Side-chain replacements in a minibinder against holo-ACP synthase

The target, holo-ACP synthase from an Actinomycetota bacterium: MDLVSVARLQHLLAVVGEPFSRKTWTTQEVTDCAGRTESLAARWAAKEATLKALGVGVDEIPMTDIEIYSQQSGAPELALSGRAAAAGRDAGLNCWSVSLSHDSGLAIAFVIGLGA

The starting binder, a 94-residue miniprotein: MKKSETAKILLRFFKILQHIFAKIILKNLAKSKSEEEAIRIAEKIYERLKKEAKKIAKRKGFRVQFPPYHDDDYDIEEEEFEKEKKDKKRDKKR

Predicted complex (target, then binder):
């Protein structure tokens, strides 16, 4: 699991701007979050938790290789691509569960990798 | 086909556990407890749930990985390490 401060994220977005956003979220994720910073923060937390589960550092895999997208039901799902997908295969993890929540200026994400 | 259905059930069960754990942390933080205290409380519960979830998944023929990976090293038999006791490492070097 990982925790992210929404206020800290708002500050980073204000100071760094779009270059930070482009490195961190896909276009689809930004669209799905509809301008809500807490939703972006939860996805950022999910990406960090996924890197920890894969046993890799943030510099080894682009954050955009880990995508959290919304189904029509609103339920989040996690998809790996590129280097993240390769790391998942190397770890023997075939499918993923993600849970996102936010409250009181904090966002939290949990991920679990499952392999057969 | 049975494995794919079992995987879906396990992931749904794990998602419920994750949601419960998240609520505990957020609720404790909302009550003005320090971030450290809230995390410590949730870690105790999370460690028990992780151990039980790993046992269930292993019995069904699945590997399960939780972050952070330091406590989730799958190649180490965590239960046996715990049974070999911390007291074996208590010796004072003299």
């Amino acid at each position: 699991m990982d925790l992210v401060s929404v206020a800290r994220l708002q500050h980073l977005l204000a100071v760094v701007g779009e270059p930070f956003s482009r490195k961190t979220w896909t276009t689809q994720e930004v669209t799905d979050c509809a301008g809500r910073t807490e939703s972006l923060a939860a996805r950022w937390a999910a990406k960090e938790a996924t890197l920890k589960a894969l046993g890799v550092g943030v510099d080894e895999i682009p954050m955009t290789d880990i995508e959290i997208y919304s189904q029509q039901s609103g339920a989040p799902e996690l998809a790996l691509s590129g280097r993240a997908a390769a790391a998942g295969r190397d770890a023997g993890l075939n499918c993923w569960s993600v849970s996102l929540s936010h409250d009181s200026g904090l966002a939290i994400a949990f991920v679990i990798g499952l392999g057969a | 086909m049975k494995k794919s259905e079992t995987a879906k059930i396990l992931l749904r069960f794990f998602k419920i556990l994750q949601h419960i754990f998240a609520k505990i942390i957020l609720k404790n933080l909302a009550k003005s407890k320090s971030e450290e205290e809230a995390i410590r409380i949730a870690e105790k519960i999370y460690e028990r749930l992780k151990k039980e979830a790993k046992k269930i998944a292993k019995r069904k023929g699945f590997r399960v990985q939780f972050p952070p990976y330091h406590d989730d090293d799958y190649d180490i038999e965590e239960e046996e390490f715990e049974k070999e006791k911390k007291d074996k490492k208590r010796d004072k070097k003299r």

The site is largely a face of the target's β-strands. The binder's first helix lies across target S97, S99, I108, F110 and I112, while a short binder strand pairs with the backbone at target G113 and G115. All structures and binding outcomes here come from computation, and none is measured. The starting binder serves as the first lead.

The first candidate is L26M+G61N+F62H. Binder L26 rests against target S101–D103, L106 and I108, G61 grazes target A116, and F62 covers target L114 and A116. Relative to the current lead, predicted complex formation seems unaffected, and the lead stays. M26 trades target L106 for A107, N61 makes no lasting contact, and H62 keeps both partners. Similar bulk at 26 and 62 may suffice.

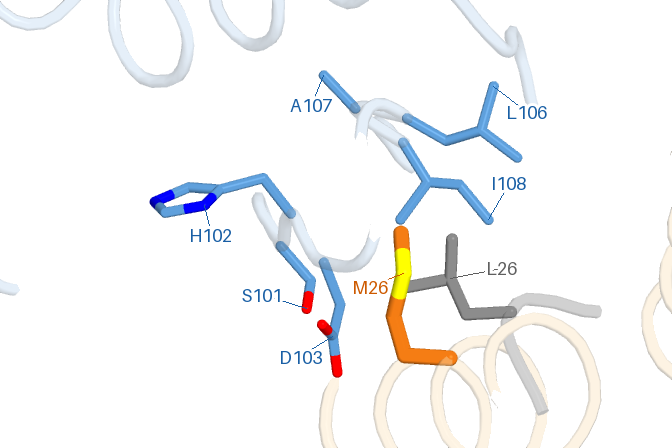
L26M beside target S101–D103 and L106–I108, with the old side chain gray, the new one orange and target residues blue. Throughout, dashed lines are the polar contacts of just the one model drawn; only those that persist from model to model count as bonds in the text.

In A22P+I25L, both original residues sit in the first helix against target I108 and F110, and I25 also meets target M1. The predicted verdict is a large loss. No reliable bound arrangement emerges. Proline lacks the amide hydrogen that a helix needs and may distort this one, though I25L could contribute.

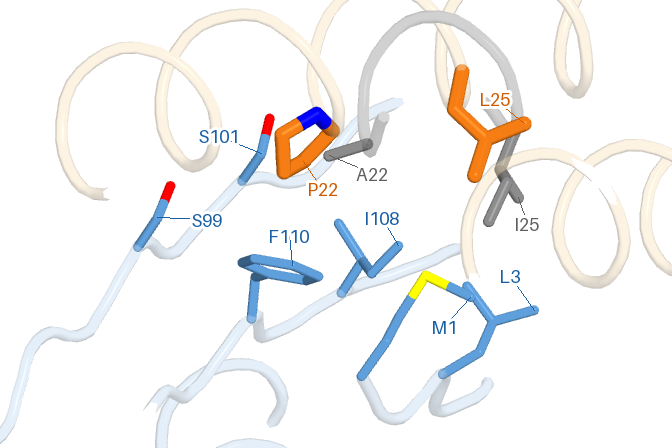
A22P+I25L near target M1, I108 and F110.

F14I+Q65M+P67Y alters binder F14, which touches target I112; Q65, which meets target A53 and L93 and pairs with G113; and P67, which lies against target A49, K52 and A53. With these included, the binder is expected to underperform the current lead by far. Its placement is uncertain. Tyrosine may be too large for the proline's niche, but the three effects cannot be separated.

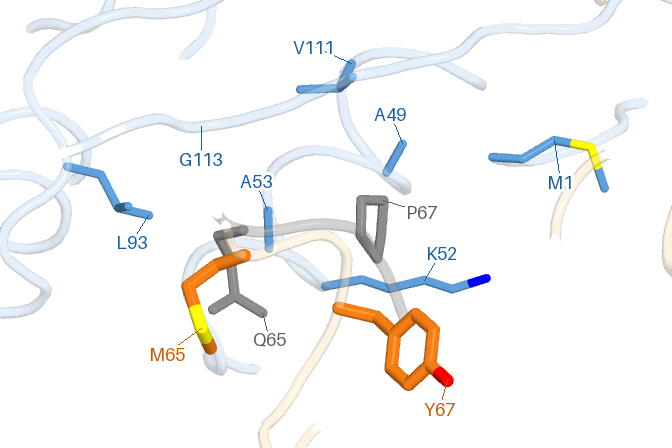
Q65M and P67Y near target A49, K52, A53, L93 and G113.

L10A+A30S changes two binder residues that only brush the target, at L114 and S104 respectively. Following these replacements, the target is predicted to be bound worse than by the current lead. No dependable complex is modelled, and such faint original contacts do not explain the loss.

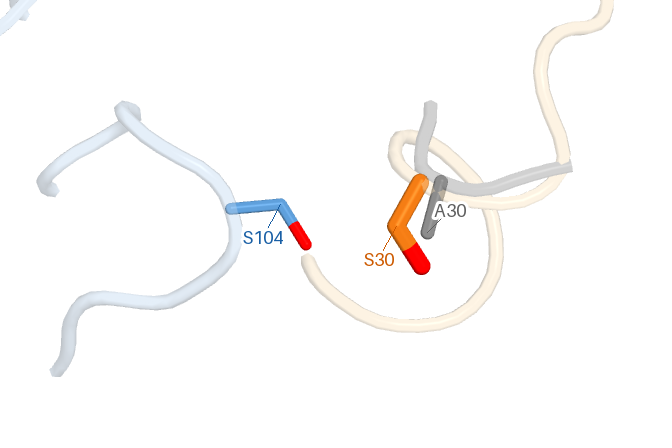
A30S beside target S104.

E77V+E78V replaces two glutamates in the binder's third helix, neither in steady contact with the target. The pair seems to favor predicted complex formation and becomes the current lead. V77 now meets target L3, while V78 stays clear. Along the first helix, binder K3, L11 and K15 gain contacts. A nonpolar side chain plausibly suits target L3 better than a carboxylate, although the reduced negative charge may also matter.

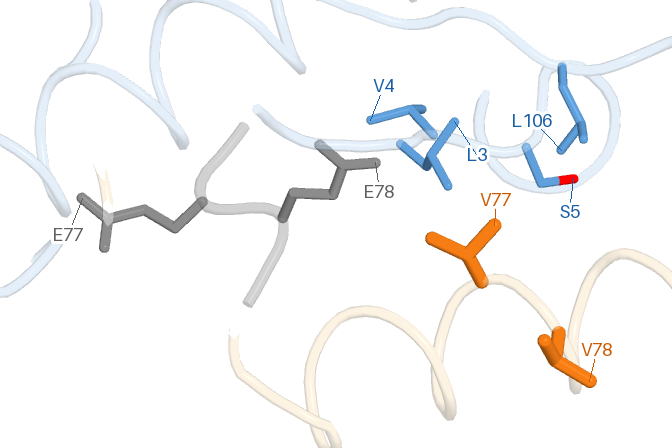
E77V+E78V near target L3, V4, S5 and L106, with the old binder laid onto the new pose.

F21Y+F66Y adds a hydroxyl to two binder rings, F21 at the fringe of target F110 and F66 against target I112. The computed verdict is neutral, so the lead stands. Both tyrosines keep those contacts, suggesting room for the hydroxyls, while binder Q18 loses its hold on target S99 and the F110 backbone.

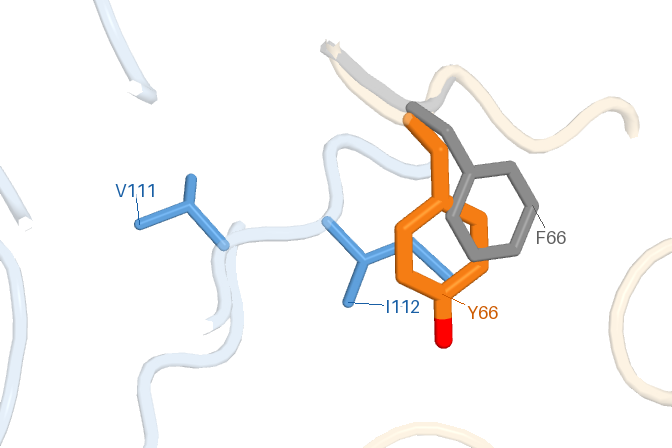
F66Y beside target V111 and I112.

In L11K+K15V, the original leucine lies against target C95–S97 and L114. The original lysine hydrogen-bonds to target P76, S97 and V98 and forms a salt bridge with target E77. With both replacements, the binder is expected to track the current lead closely, and neither is kept. K11 takes over the salt bridge and V15 rests on target S97, so moving the charge one helical turn may offset what is lost.

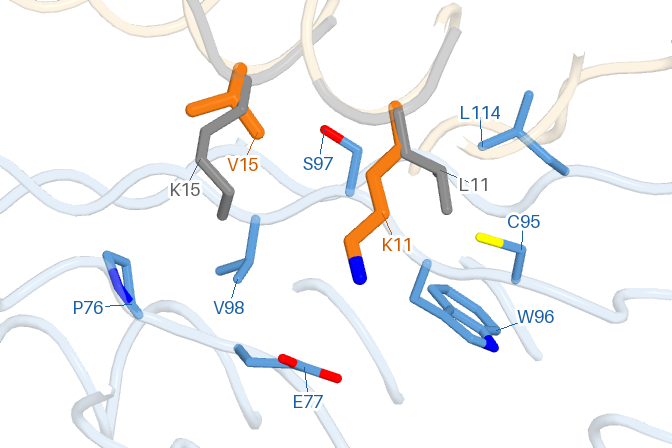
L11K+K15V among target P76, E77, C95–V98 and L114.

L49A+F81Y changes binder L49, which touches target F110 from the second helix, and F81, which has no stable partner. Following this pair, predicted binding is worse than the current lead's. Neither new residue holds a target contact. Shortening L49 probably removes nonpolar cover from target F110, though Y81 may share responsibility.

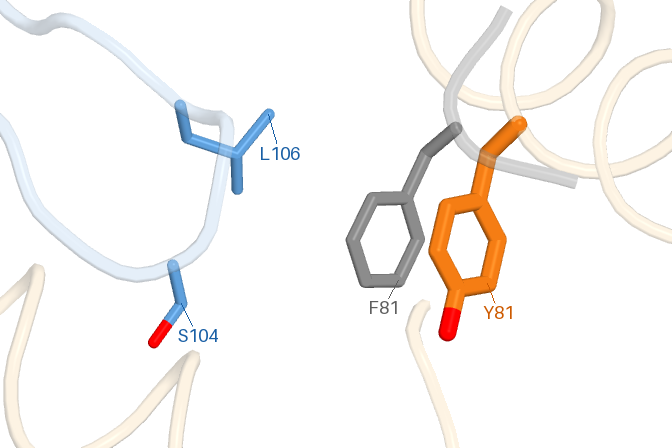
F81Y near target S104 and L106.

F21Y+V64P combines the tyrosine near target F110 with a change in the binder's strand, where V64 leans on target I112. Relative to the current lead, it seems to favor predicted complex formation strongly, and it takes the lead. Y21 and P64 touch the target only lightly, but binder Q65 gains a hydrogen bond to the target A53 backbone and P67 reaches target V111, while a few other contacts lapse. Proline may hold the strand in a suitable shape. The earlier neutral result with F21Y points toward V64P without isolating it.

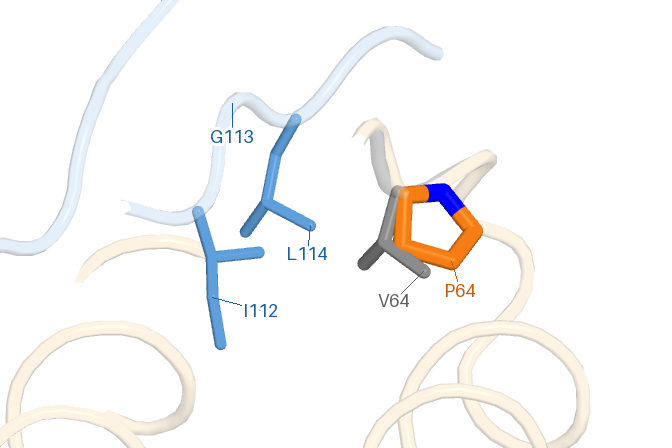
V64P beside target I112, G113 and L114.

K15Q+A53F replaces binder K15, hydrogen-bonded to target P76, S97 and V98, and binder A53, which skims target I112. The predicted verdict is a loss. Q15 keeps the bonds to P76 and V98 but drops that to S97. F53 presses against target I112, while binder L10 and P67 lose contacts. The added ring may displace its neighbors, or the missing charge may count.

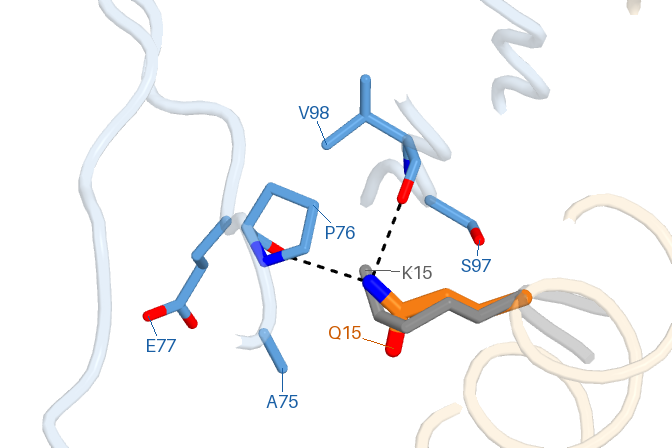
K15Q near target P76, E77, S97 and V98.

A7H+H19F+P67Y alters binder A7, just within reach of target C95; H19, hydrogen-bonded to target S99 and S101; and P67, nestled against target A49, K52, A53 and V111. With these included, the binder is expected to fall far short of the current lead. No trustworthy arrangement is found. Phenylalanine cannot make the histidine's side-chain hydrogen bond, and P67Y again accompanies a large loss, so both are suspects.

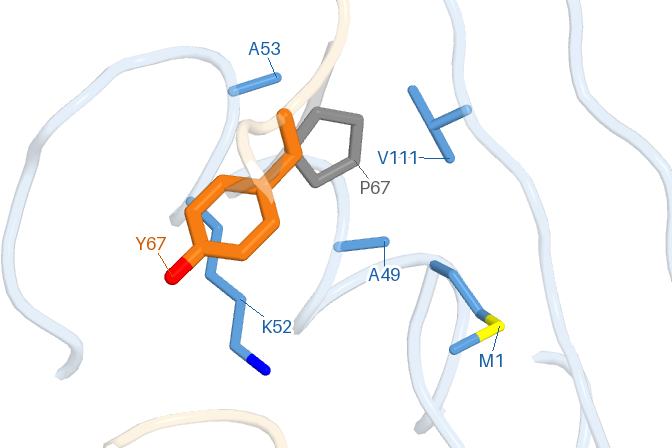
P67Y near target A49, K52, A53 and V111.

L11H+R63Y changes the binder leucine beside target C95–S97 and L114, and the arginine that bonds to the backbone of target A91, G92 and G115. Following these replacements, the target is predicted to be bound worse than by the current lead. H11 hydrogen-bonds to target E77 and W96 but leaves L114. Y63 preserves the strand pairing and meets target A116 but misses A91. Arginine may be better suited to reaching these backbone carbonyls.

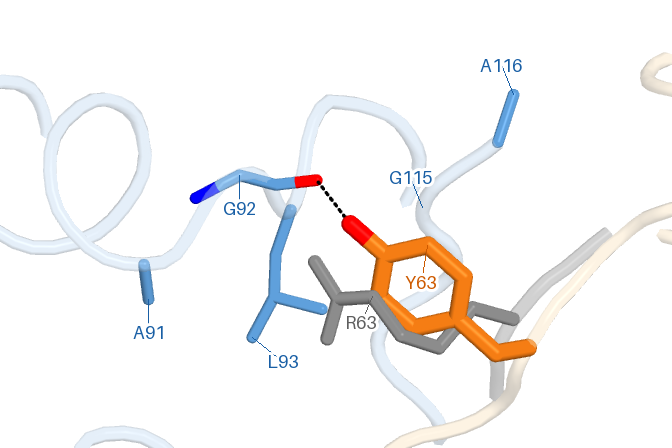
R63Y near target A91–L93, G115 and A116.

L11W+E80D enlarges the same leucine and shortens binder E80, which lies against target S5 and R8. Relative to the current lead, it seems to disfavor predicted complex formation strongly. W11 meets target E77, W96 and S97 but leaves C95 and L114, and D80 loses steady contact. The indole may be too bulky, and the aspartate too short.

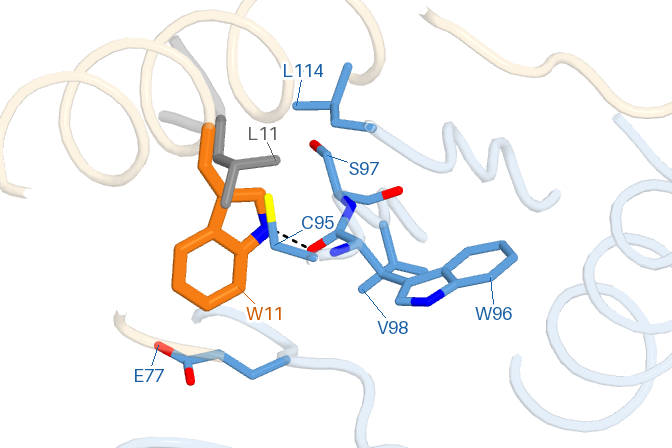
L11W among target E77, C95–V98 and L114.

In Q18E+I76D+E84L, the original Q18 hydrogen-bonds to target S97 and lies over target F110 and I112. Binder I76 has no regular partner, and E84 grazes target A7. The computed verdict is a loss. E18 keeps those contacts and adds target S99, D76 brushes target R8, and L84 meets target G105, but binder L11 and K15 lose their backbone bonds to target S97. Burying a charge beside nonpolar residues could cost more than the new contacts return.

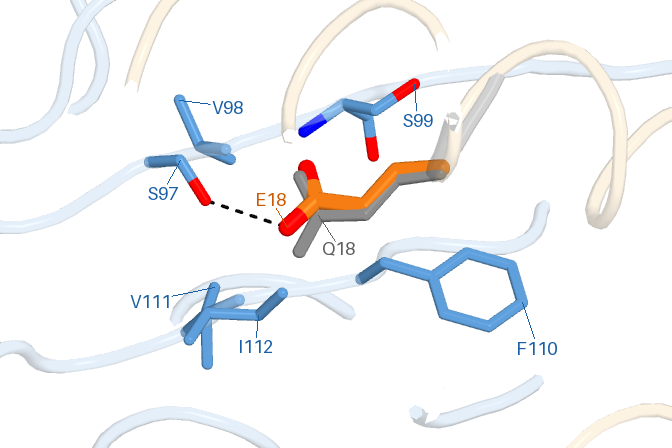
Q18E among target S97–S99 and F110–I112.

L10A+H19N+Y21N shrinks three binder residues: L10, now against target L114; H19, bonded to target S99 and S101; and Y21, at the edge of target F110. With all three, the binder is expected to underperform the current lead by a wide margin. A10 loses its contact, N19 bonds only to S99, and N21 still just reaches F110. Lost nonpolar surface and the missing S101 bond probably add up.

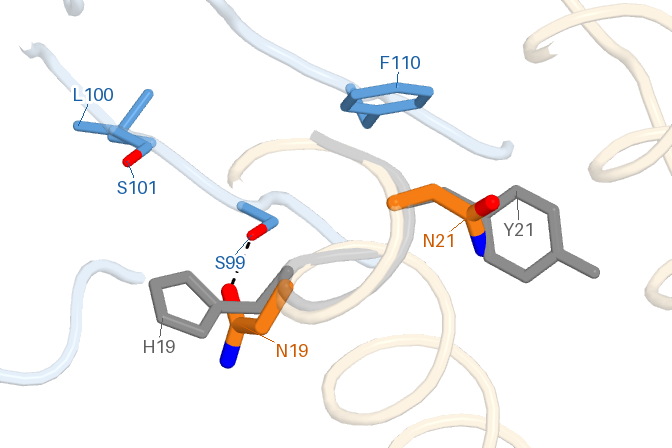
H19N and Y21N near target S99–S101 and F110.

L11V+F81A+E82V trims the binder leucine beside target C95–S97 and L114 and changes two third-helix residues without steady contacts. Following these replacements, the target is predicted to be bound better than by the current lead, and all three are kept. V11 retains target W96 and S97, A81 meets target L106, and V82 stays clear. Binder F62 returns to target L114 and A116. Smaller side chains may let the helices settle closer, though no one replacement can be credited.

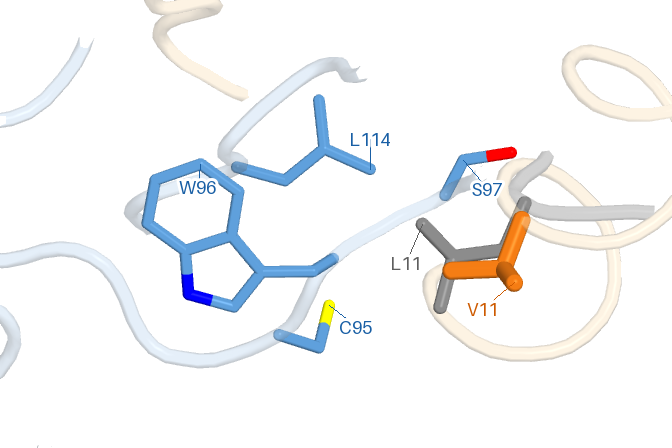
L11V beside target C95–S97 and L114.

This candidate is the best overall and is predicted to bind far better than the start. It carries L11V+F21Y+V64P+E77V+E78V+F81A+E82V: MKKSETAKILVRFFKILQHIYAKIILKNLAKSKSEEEAIRIAEKIYERLKKEAKKIAKRKGFRPQFPPYHDDDYDIVVEEAVKEKKDKKRDKKR

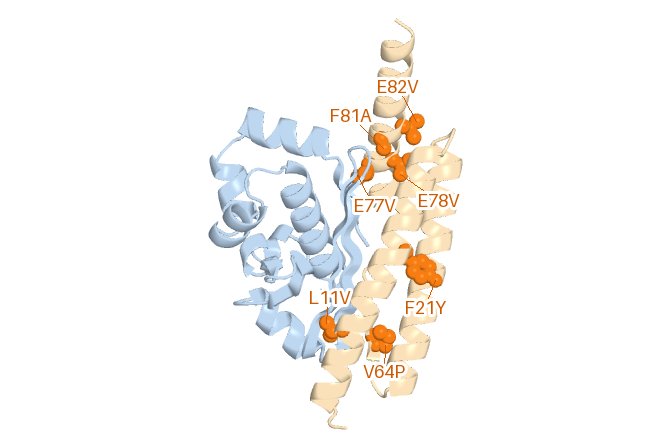
The whole final complex, with the target pale blue, the binder pale orange and side chains that differ from the start as orange spheres.

The predictions favor nonpolar cover for the target's strand face. Binder F14 and F66 meet target I112, A22 and L49 meet F110, and I25, L26 and L29 cover the patch around I108 and L106. The target's serines and exposed backbone suit polar partners, supplied by binder K15, a neutral Q18 and H19. Along the target's strand edge, the favored arrangement is R63 and Q65 pairing with the backbone, flanked by prolines at binder positions 64 and 67. In the third helix, small nonpolar residues at 77 and 81 suit target L3 and L106, while E80 reaches target S5 and R8.

Because the replacements come in groups, the cautions are provisional. The predictions argue against proline at binder position 22, aromatic rings at 11, 53, 63 or 67, a negative charge at 18, replacing H19, and shortening L10, L49 or E80.